# Nanobody mutations against a Cohnella LytTr domain

The site on this LytTr DNA-binding domain-containing protein from Cohnella mixes nonpolar side chains with both basic and acidic ones. A binder must cover the nonpolar surface without burying charges that have no partner. All structures and effects described here come from computational prediction and may not reflect real binding.

Target sequence: MQLTVTRDIEGKSGISNLPVRDILFLQSDLTSKWIAVHTLDDQFYIPGTLIYWTEALKQGGYQFEKVDRNIVVHVPRICKMDRIFVKAYFEIETTSQSKSITLSQKHFKLLDKQLRGVQGIVYI

Starting nanobody: DVQLQASGGGSVQAGGSLRLSCVASQNINRFIQLGWYRQVPGSQRERVALIVREEPSYAGSVEGRFTISRDNAKNSIYLQMNNLKPEDSAVYYCRAAGAGSYWGQGTQVTVSS

The predicted pose of the binder on its target:
Amino acid sequence: MQLTVTRDIEGKSGISNLPVRDILFLQSDLTSKWIAVHTLDDQFYIPGTLIYWTEALKQGGYQFEKVDRNIVVHVPRICKMDRIFVKAYFEIETTSQSKSITLSQKHFKLLDKQLRGVQGIVYI
Amino acid sequence: DVQLQASGGGSVQAGGSLRLSCVASQNINRFIQLGWYRQVPGSQRERVALIVREEPSYAGSVEGRFTISRDNAKNSIYLQMNNLKPEDSAVYYCRAAGAGSYWGQGTQVTVSS
């Protein structure tokens, strides 16, 4: 399944198609005028609300979970959890440039519970 | 502990293809992340392609040209590299990570104009 996206918030870059499996997380802006769609190396944009897109993706059979008022994560893409800084990562070799999400302690515990059955998740 | 043996590198003209292979000494199903990285002398090792929880992903510079795959029966990871460019020249390292972190010894890829 693919998602229609743009590379800018005004749509001037035109339409691209992004595989849903490549999505790491969705992030709304402070005004909720647009949603950033994060992939491992890139960022795209869609209009609408996190509530709308979370429901649409879940009904499409994908595991997306709200983990902050402005962040919805693609749970199967998580591979590393940081207990000290309360973060989740999407690759094992991380730098300051790597994509990550910062979690509340509540959402960290909820994700931790969901991930307990997944072999090879790294905790640091 | 776990050994990874990389092969398939070589010299090729621009526009050519190569297929890299990496054979693990243990079952690769146990690793949450499998991948290929590359390094040019004097630079940091960079991610090329990963499989994380069965989902492939690619660096933007290789998207559409490279394909990562796995064969669990052969404990092997592959990188199909098409439409090679001189800037793809590097030592390529395979990796298995999760419950431990292991690297292959590297295989040289050289792409001439």
């Amino acid at each position: 399944m693919q998602l229609t996206v743009t590379r800018d918030i005004e749509g001037k870059s035109g339409i691209s198609n992004l595989p849903v499996r490549d999505i790491l997380f969705l992030q709304s802006d402070l005004t909720s005028k647009w949603i950033a769609v994060h992939t491992l190396d890139d960022q795209f944009y869609i209009p609408g609300t996190l509530i709308y897109w979370t429901e649409a993706l879940k009904q499409g059979g994908y595991q997306f979970e709200k983990v902050d008022r402005n962040i919805v994560v693609h749970v199967p893409r998580i591979c590393k959890m940081d207990r000290i800084f309360v973060k989740a990562y999407f690759e094992i070799e991380t730098t300051s440039q790597s994509k990550s999400i910062t979690l509340s302690q509540k959402h960290f515990k909820l994700l931790d519970k969901q991930l307990r059955g997944v072999q090879g998740i790294v905790y640091i | 502990d776990v050994q990874l043996q990389a092969s398939g590198g070589g010299s090729v003209q621009a526009g050519g293809s190569l297929r890299l292979s990496c054979v693990a000494s243990q079952n690769i199903n146990r690793f949450i992340q499998l991948g290929w990285y590359r390094q040019v002398p004097g630079s940091q090792r960079e991610r090329v392609a990963l499989i994380v929880r069965e989902e492939p992903s690619y660096a933007g510079s290789v998207e559409g040209r490279f394909t990562i795959s796995r064969d669990n029966a052969k404990n092997s990871i592959y990188l199909q590299m098409n439409n090679l460019k001189p800037e793809d020249s590097a030592v390529y390292y395979c990796r298995a990570a999760g419950a431990g972190s292991y690297w292959g010894q590297g295989t040289q890829v050289t792409v001439s104009s």

Numbering is sequential along each chain, not by an antibody scheme. Mutations are always in the nanobody, and each variant is compared with its parent, the best design so far.

## R53K and S57I

In CDR2, R53 hydrogen-bonds to the backbone of target V75, P76 and I78 and rests on P76 and V118, while S57 grazes target L40 and R77. Together, R53K and S57I are predicted to weaken binding. The variant has no reliable pose. Lost polar groups could matter at either position.

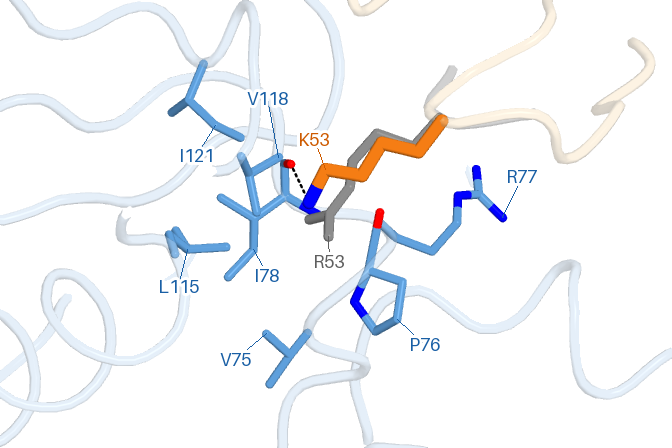
R53K near target V75, P76, I78 and V118, with the old side chain gray, the new one orange and target residues blue. In every panel, a dashed line is a polar contact in that particular model; the text goes by what most predictions agree on, which may be fewer bonds.

## R30H and L50K

R30 in CDR1 brushes target Q119, and L50 in CDR2 brushes target L40 and E91. With R30H and L50K, the modelled hold on the target is looser. No dependable binding mode emerges, and neither mutation can be singled out.

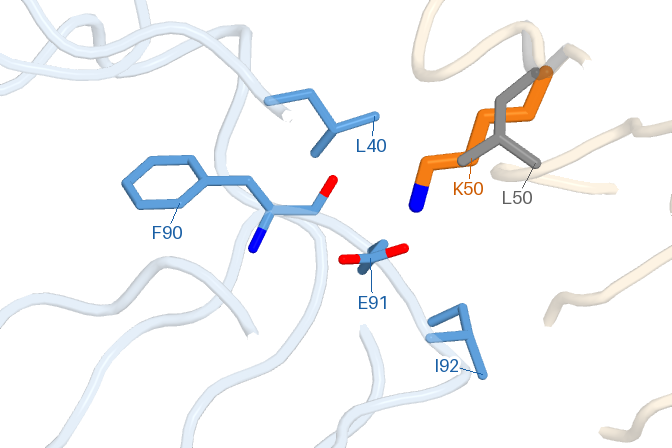
L50K, overlaid on the parent's pose, near target L40, F90, E91 and I92.

## S101L

S101 in CDR3 makes no persistent target contact. According to the prediction, the S101L variant binds worse than the parent. Its placement is uncertain, and the contacts do not explain the loss.

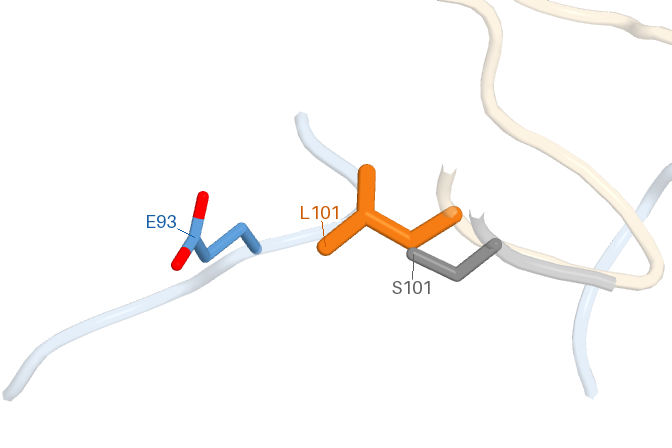
S101L near target E93.

## G98L

G98 in CDR3 lightly touches target G120 and V122. G98L is expected to weaken binding. The complex is poorly defined, perhaps because the loop needs glycine's flexibility or small size.

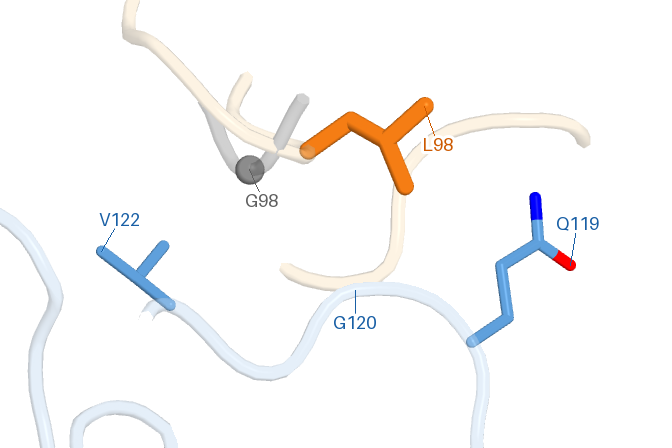
G98L near target Q119, G120 and V122.

## L50D

L50 lies at the edge of target L40 and E91. L50D loosens the computed hold and leaves the pose unresolved. Charge may be unwelcome beside target L40, as the L50K variant also suggests, and aspartate could additionally repel target E91.

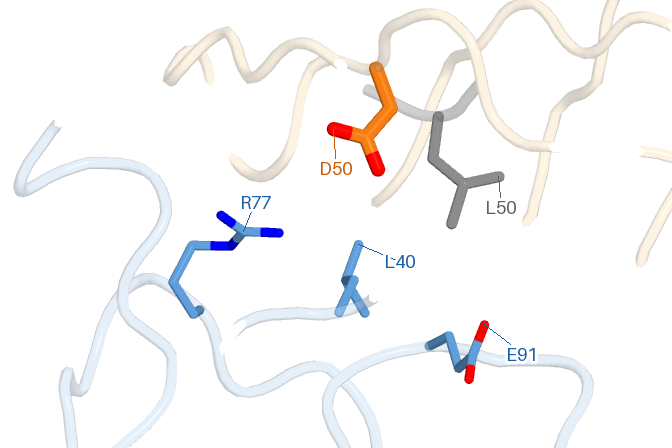
L50D near target L40, R77 and E91.

## A97M

A97 in CDR3 sits against target I92. The A97M variant is predicted to bind worse than the parent. It finds no convincing orientation, suggesting too little room for methionine.

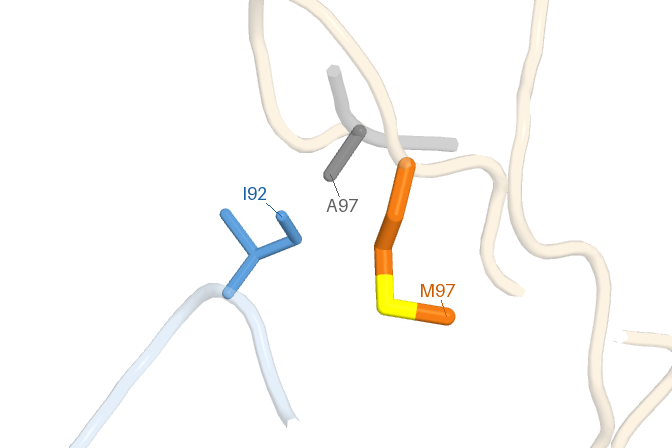
A97M beside target I92.

## I32W and S57F

I32 in CDR1 fits against target C79, G120 and I121, while S57 skims target L40 and R77. I32W with S57F weakens predicted binding. The interface cannot be placed reliably, and either ring could crowd it.

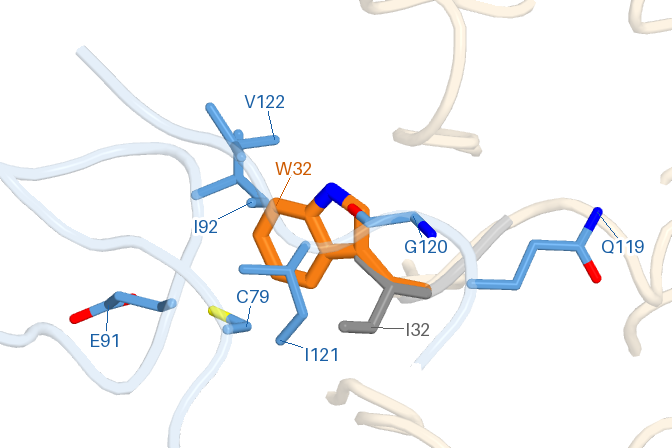
I32W, overlaid on the parent's pose, near target C79, G120 and I121.

## I32F and G98D

I32 and G98 both border target G120. With I32F and G98D, the expected hold is looser. The pose is again doubtful. Added bulk at either position is a plausible cause, consistent with the earlier variants at both.

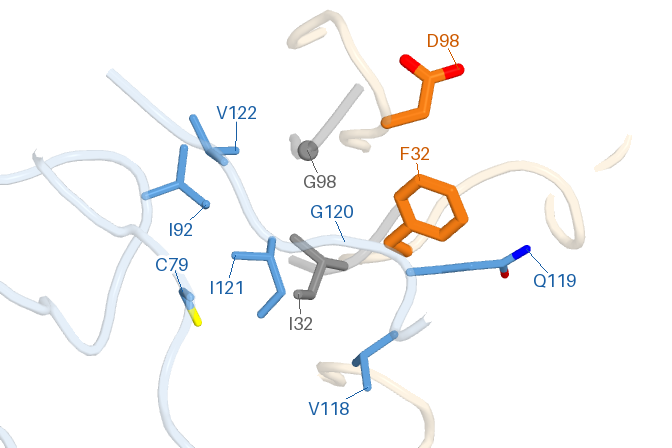
I32F and G98D near target C79, G120, I121 and V122.

## Y58H

Y58 in CDR2 has only marginal contact with target D41. According to the prediction, the Y58H variant binds better, and it becomes the parent. H58 is equally peripheral, and nanobody V52 loses its contact with target C79, so the contacts do not account for the gain.

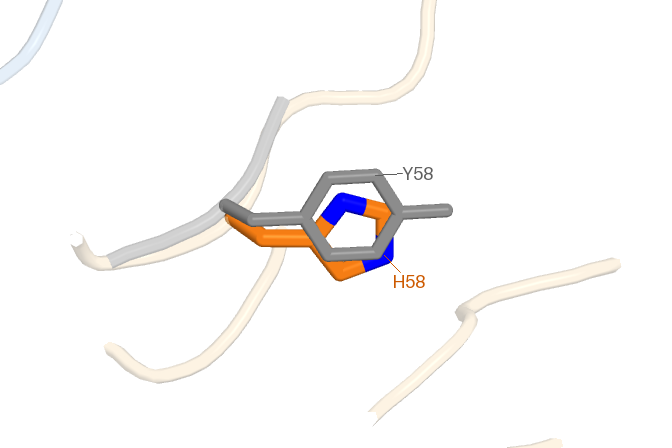
Y58H, with no target residue close enough to be drawn.

## S101L in the H58 background

S101 still lacks a steady partner on the target. Here S101L is predicted to weaken binding greatly. No trustworthy pose results, and the cause remains unclear.

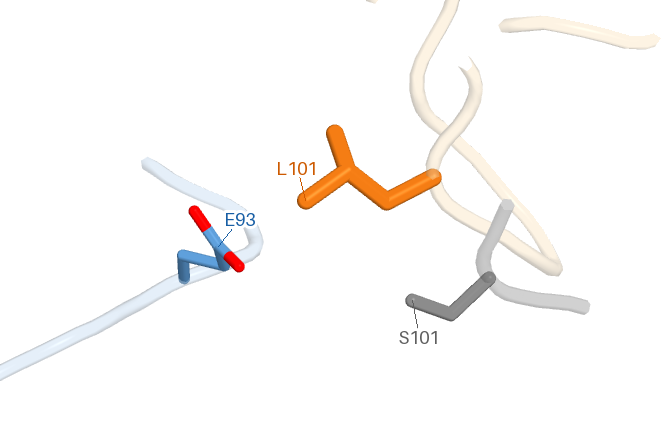
S101L near target E93.

## R30H and R53M

In this parent, R30 grazes target Q119 and G120, and R53 lies on target P76 and V118 without its earlier backbone hydrogen bonds. R30H with R53M makes the modelled hold much looser. The arrangement is undetermined. Both mutations remove a positive charge, but their effects cannot be separated.

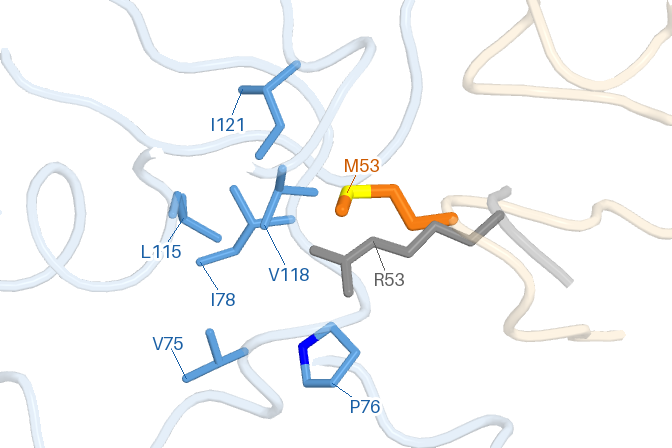
R53M near target P76, V118 and I121.

## Q33L and A99S

Q33 in CDR1 rests on target I92 and hydrogen-bonds to its backbone, while A99 in CDR3 brushes target G120. The variant carrying Q33L and A99S is predicted to bind far worse than the parent. It has no credible pose. Leucine cannot make that side-chain hydrogen bond, a likely cost, although A99S may contribute.

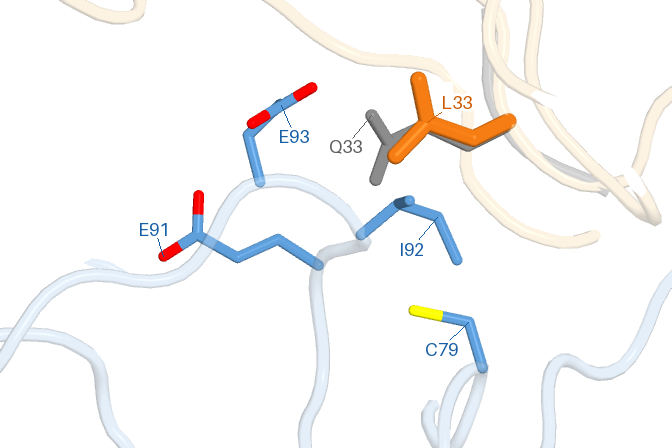
Q33L, overlaid on the parent's pose, near target E91, I92 and E93.

## E55Y and S101L

E55 in CDR2 lies against target R21 and R77 and forms a salt bridge with R21, while S101 has no stable contact. Together, E55Y and S101L greatly strengthen predicted binding, and both are carried forward.

Y55 spreads across target R21, H74, P76 and R77, whereas L101 only just reaches target I92. Nanobody S57 gains a hydrogen bond to target R77, and nanobody R95 loses its packing against target E93 but keeps the salt bridge. A ring covering proline and the flanks of arginines may be worth more than the charge pair it replaces. Since S101L alone was unfavorable, tyrosine is the likelier contributor, though the two may cooperate.

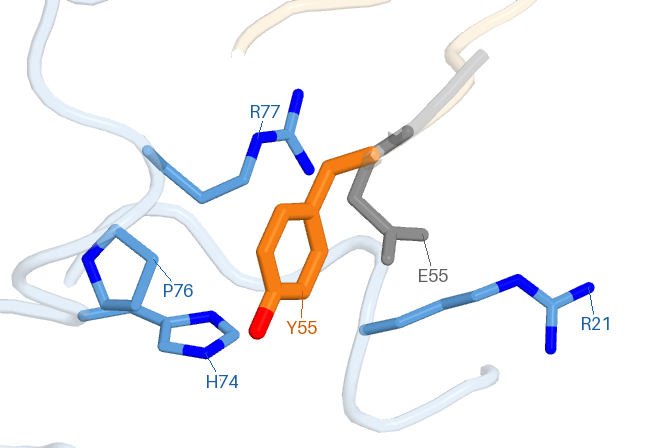
E55Y against target R21, H74, P76 and R77.

## L101F

L101 makes glancing contact with target I92. L101F tightens the computed hold, and this variant becomes the parent. F101 settles against target I92 and V122. Its ring probably covers nonpolar surface that leucine cannot reach well.

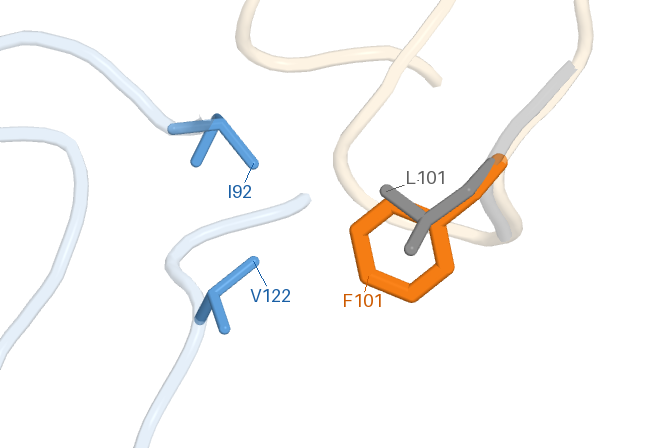
L101F beside target I92 and V122.

## Y55E

Y55 covers target R21, H74, P76 and R77. According to the prediction, the Y55E variant binds far worse than the parent. E55 retains only the contact with target R77, and a regained hydrogen bond from nanobody R53 to the backbone of target P76 does not compensate. This reversion isolates the value of tyrosine and suggests that coverage matters more here than complementary charge.

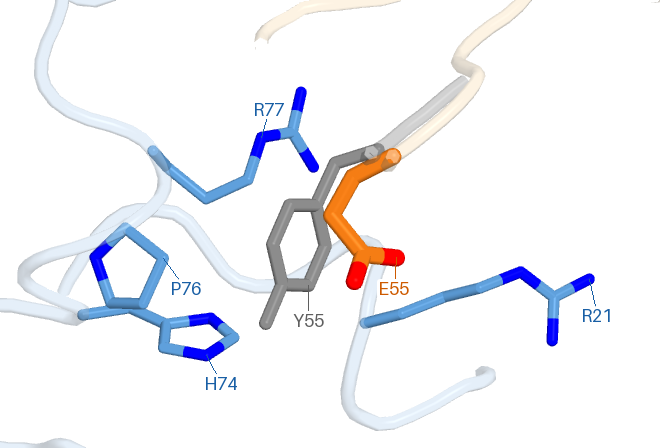
Y55E near target R21, H74, P76 and R77.

## R30K and I32L

R30 skims target Q119 and G120, and I32 contacts target C79, I92, G120 and I121. R30K with I32L leaves predicted binding about the same, so the parent is kept.

K30 still brushes target Q119, and L32 keeps target C79, G120 and I121 but loses I92. Nanobody F101 also loses target I92, and nanobody V52 loses target C79, a contact the parent had recovered. Preserving charge at position 30 and aliphatic size at position 32 may explain the tolerance.

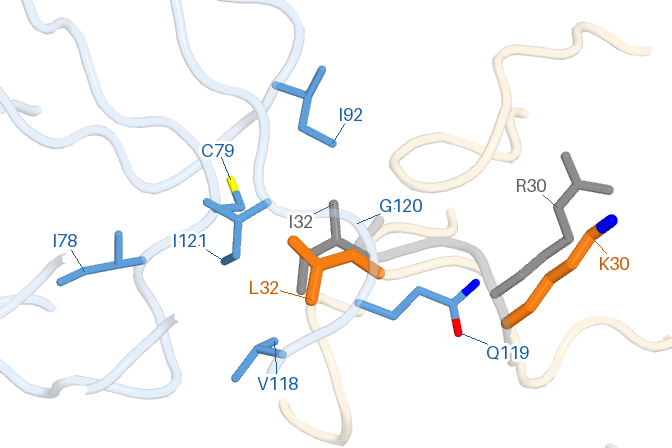
I32L and R30K near target C79, Q119, G120 and I121.

## V52I and R95G

V52 in CDR2 touches target C79, and R95 in CDR3 forms a salt bridge with target E93. With V52I and R95G, the expected hold is much looser.

I52 contacts target C79 and E91, and nanobody R53 recovers hydrogen bonds to the backbone of target V75, P76 and I78. However, G95 has no lasting contact, and nanobody R47, Y55 and S57 lose, respectively, packing with target L40, packing with target H74 and the hydrogen bond to target R77. The missing salt bridge is a plausible cause, but the larger I52 could also shift the interface.

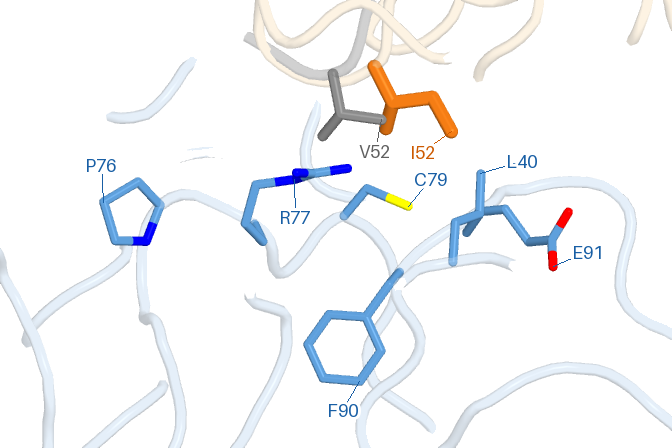
V52I near target C79 and E91.

## What the predictions favor at this site

The best design carries E55Y, Y58H and S101F. It is predicted to bind far better than the starting nanobody, with a confidently modelled interface.

Final nanobody: DVQLQASGGGSVQAGGSLRLSCVASQNINRFIQLGWYRQVPGSQRERVALIVREYPSHAGSVEGRFTISRDNAKNSIYLQMNNLKPEDSAVYYCRAAGAGFYWGQGTQVTVSS

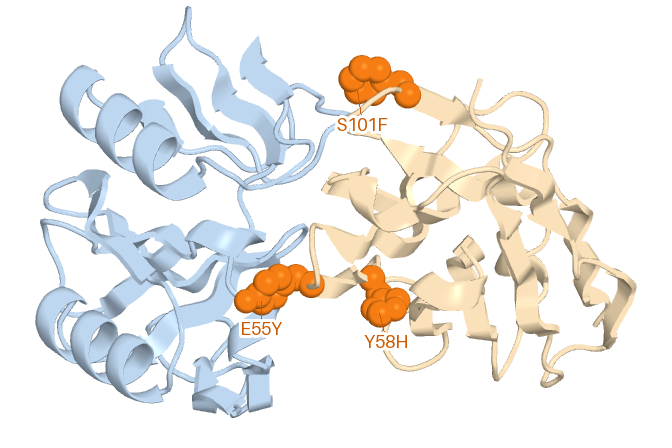
The final complex, with the target pale blue, the nanobody pale orange and side chains that differ from the start as orange spheres.

The predictions favor tyrosine at nanobody position 55, over target R21, H74, P76 and R77. With that in place, they prefer phenylalanine to leucine at 101, against target I92 and V122. Histidine is favored at 58 for unclear reasons. Position 32 suits a medium aliphatic side chain against target C79, G120 and I121, and positions 97 and 98 are best left small.

The modelled interface also draws on nanobody R47 pairing with target D41 and E91, R95 with target E93, Q33 with the backbone of target I92, and S57 with target R77. Nanobody R53 rests on target P76 and V118, but restoring its backbone hydrogen bonds rescues no variant. None of these polar residues is tested alone.

The predictions disfavor glutamate at 55, aspartate at 50, methionine at 97, leucine at 98, and leucine at 101 without Y55. On weaker evidence from paired mutations, they also discourage rings at 32 and 57, histidine at 30, lysine at 50, and replacing Q33, R53 or R95.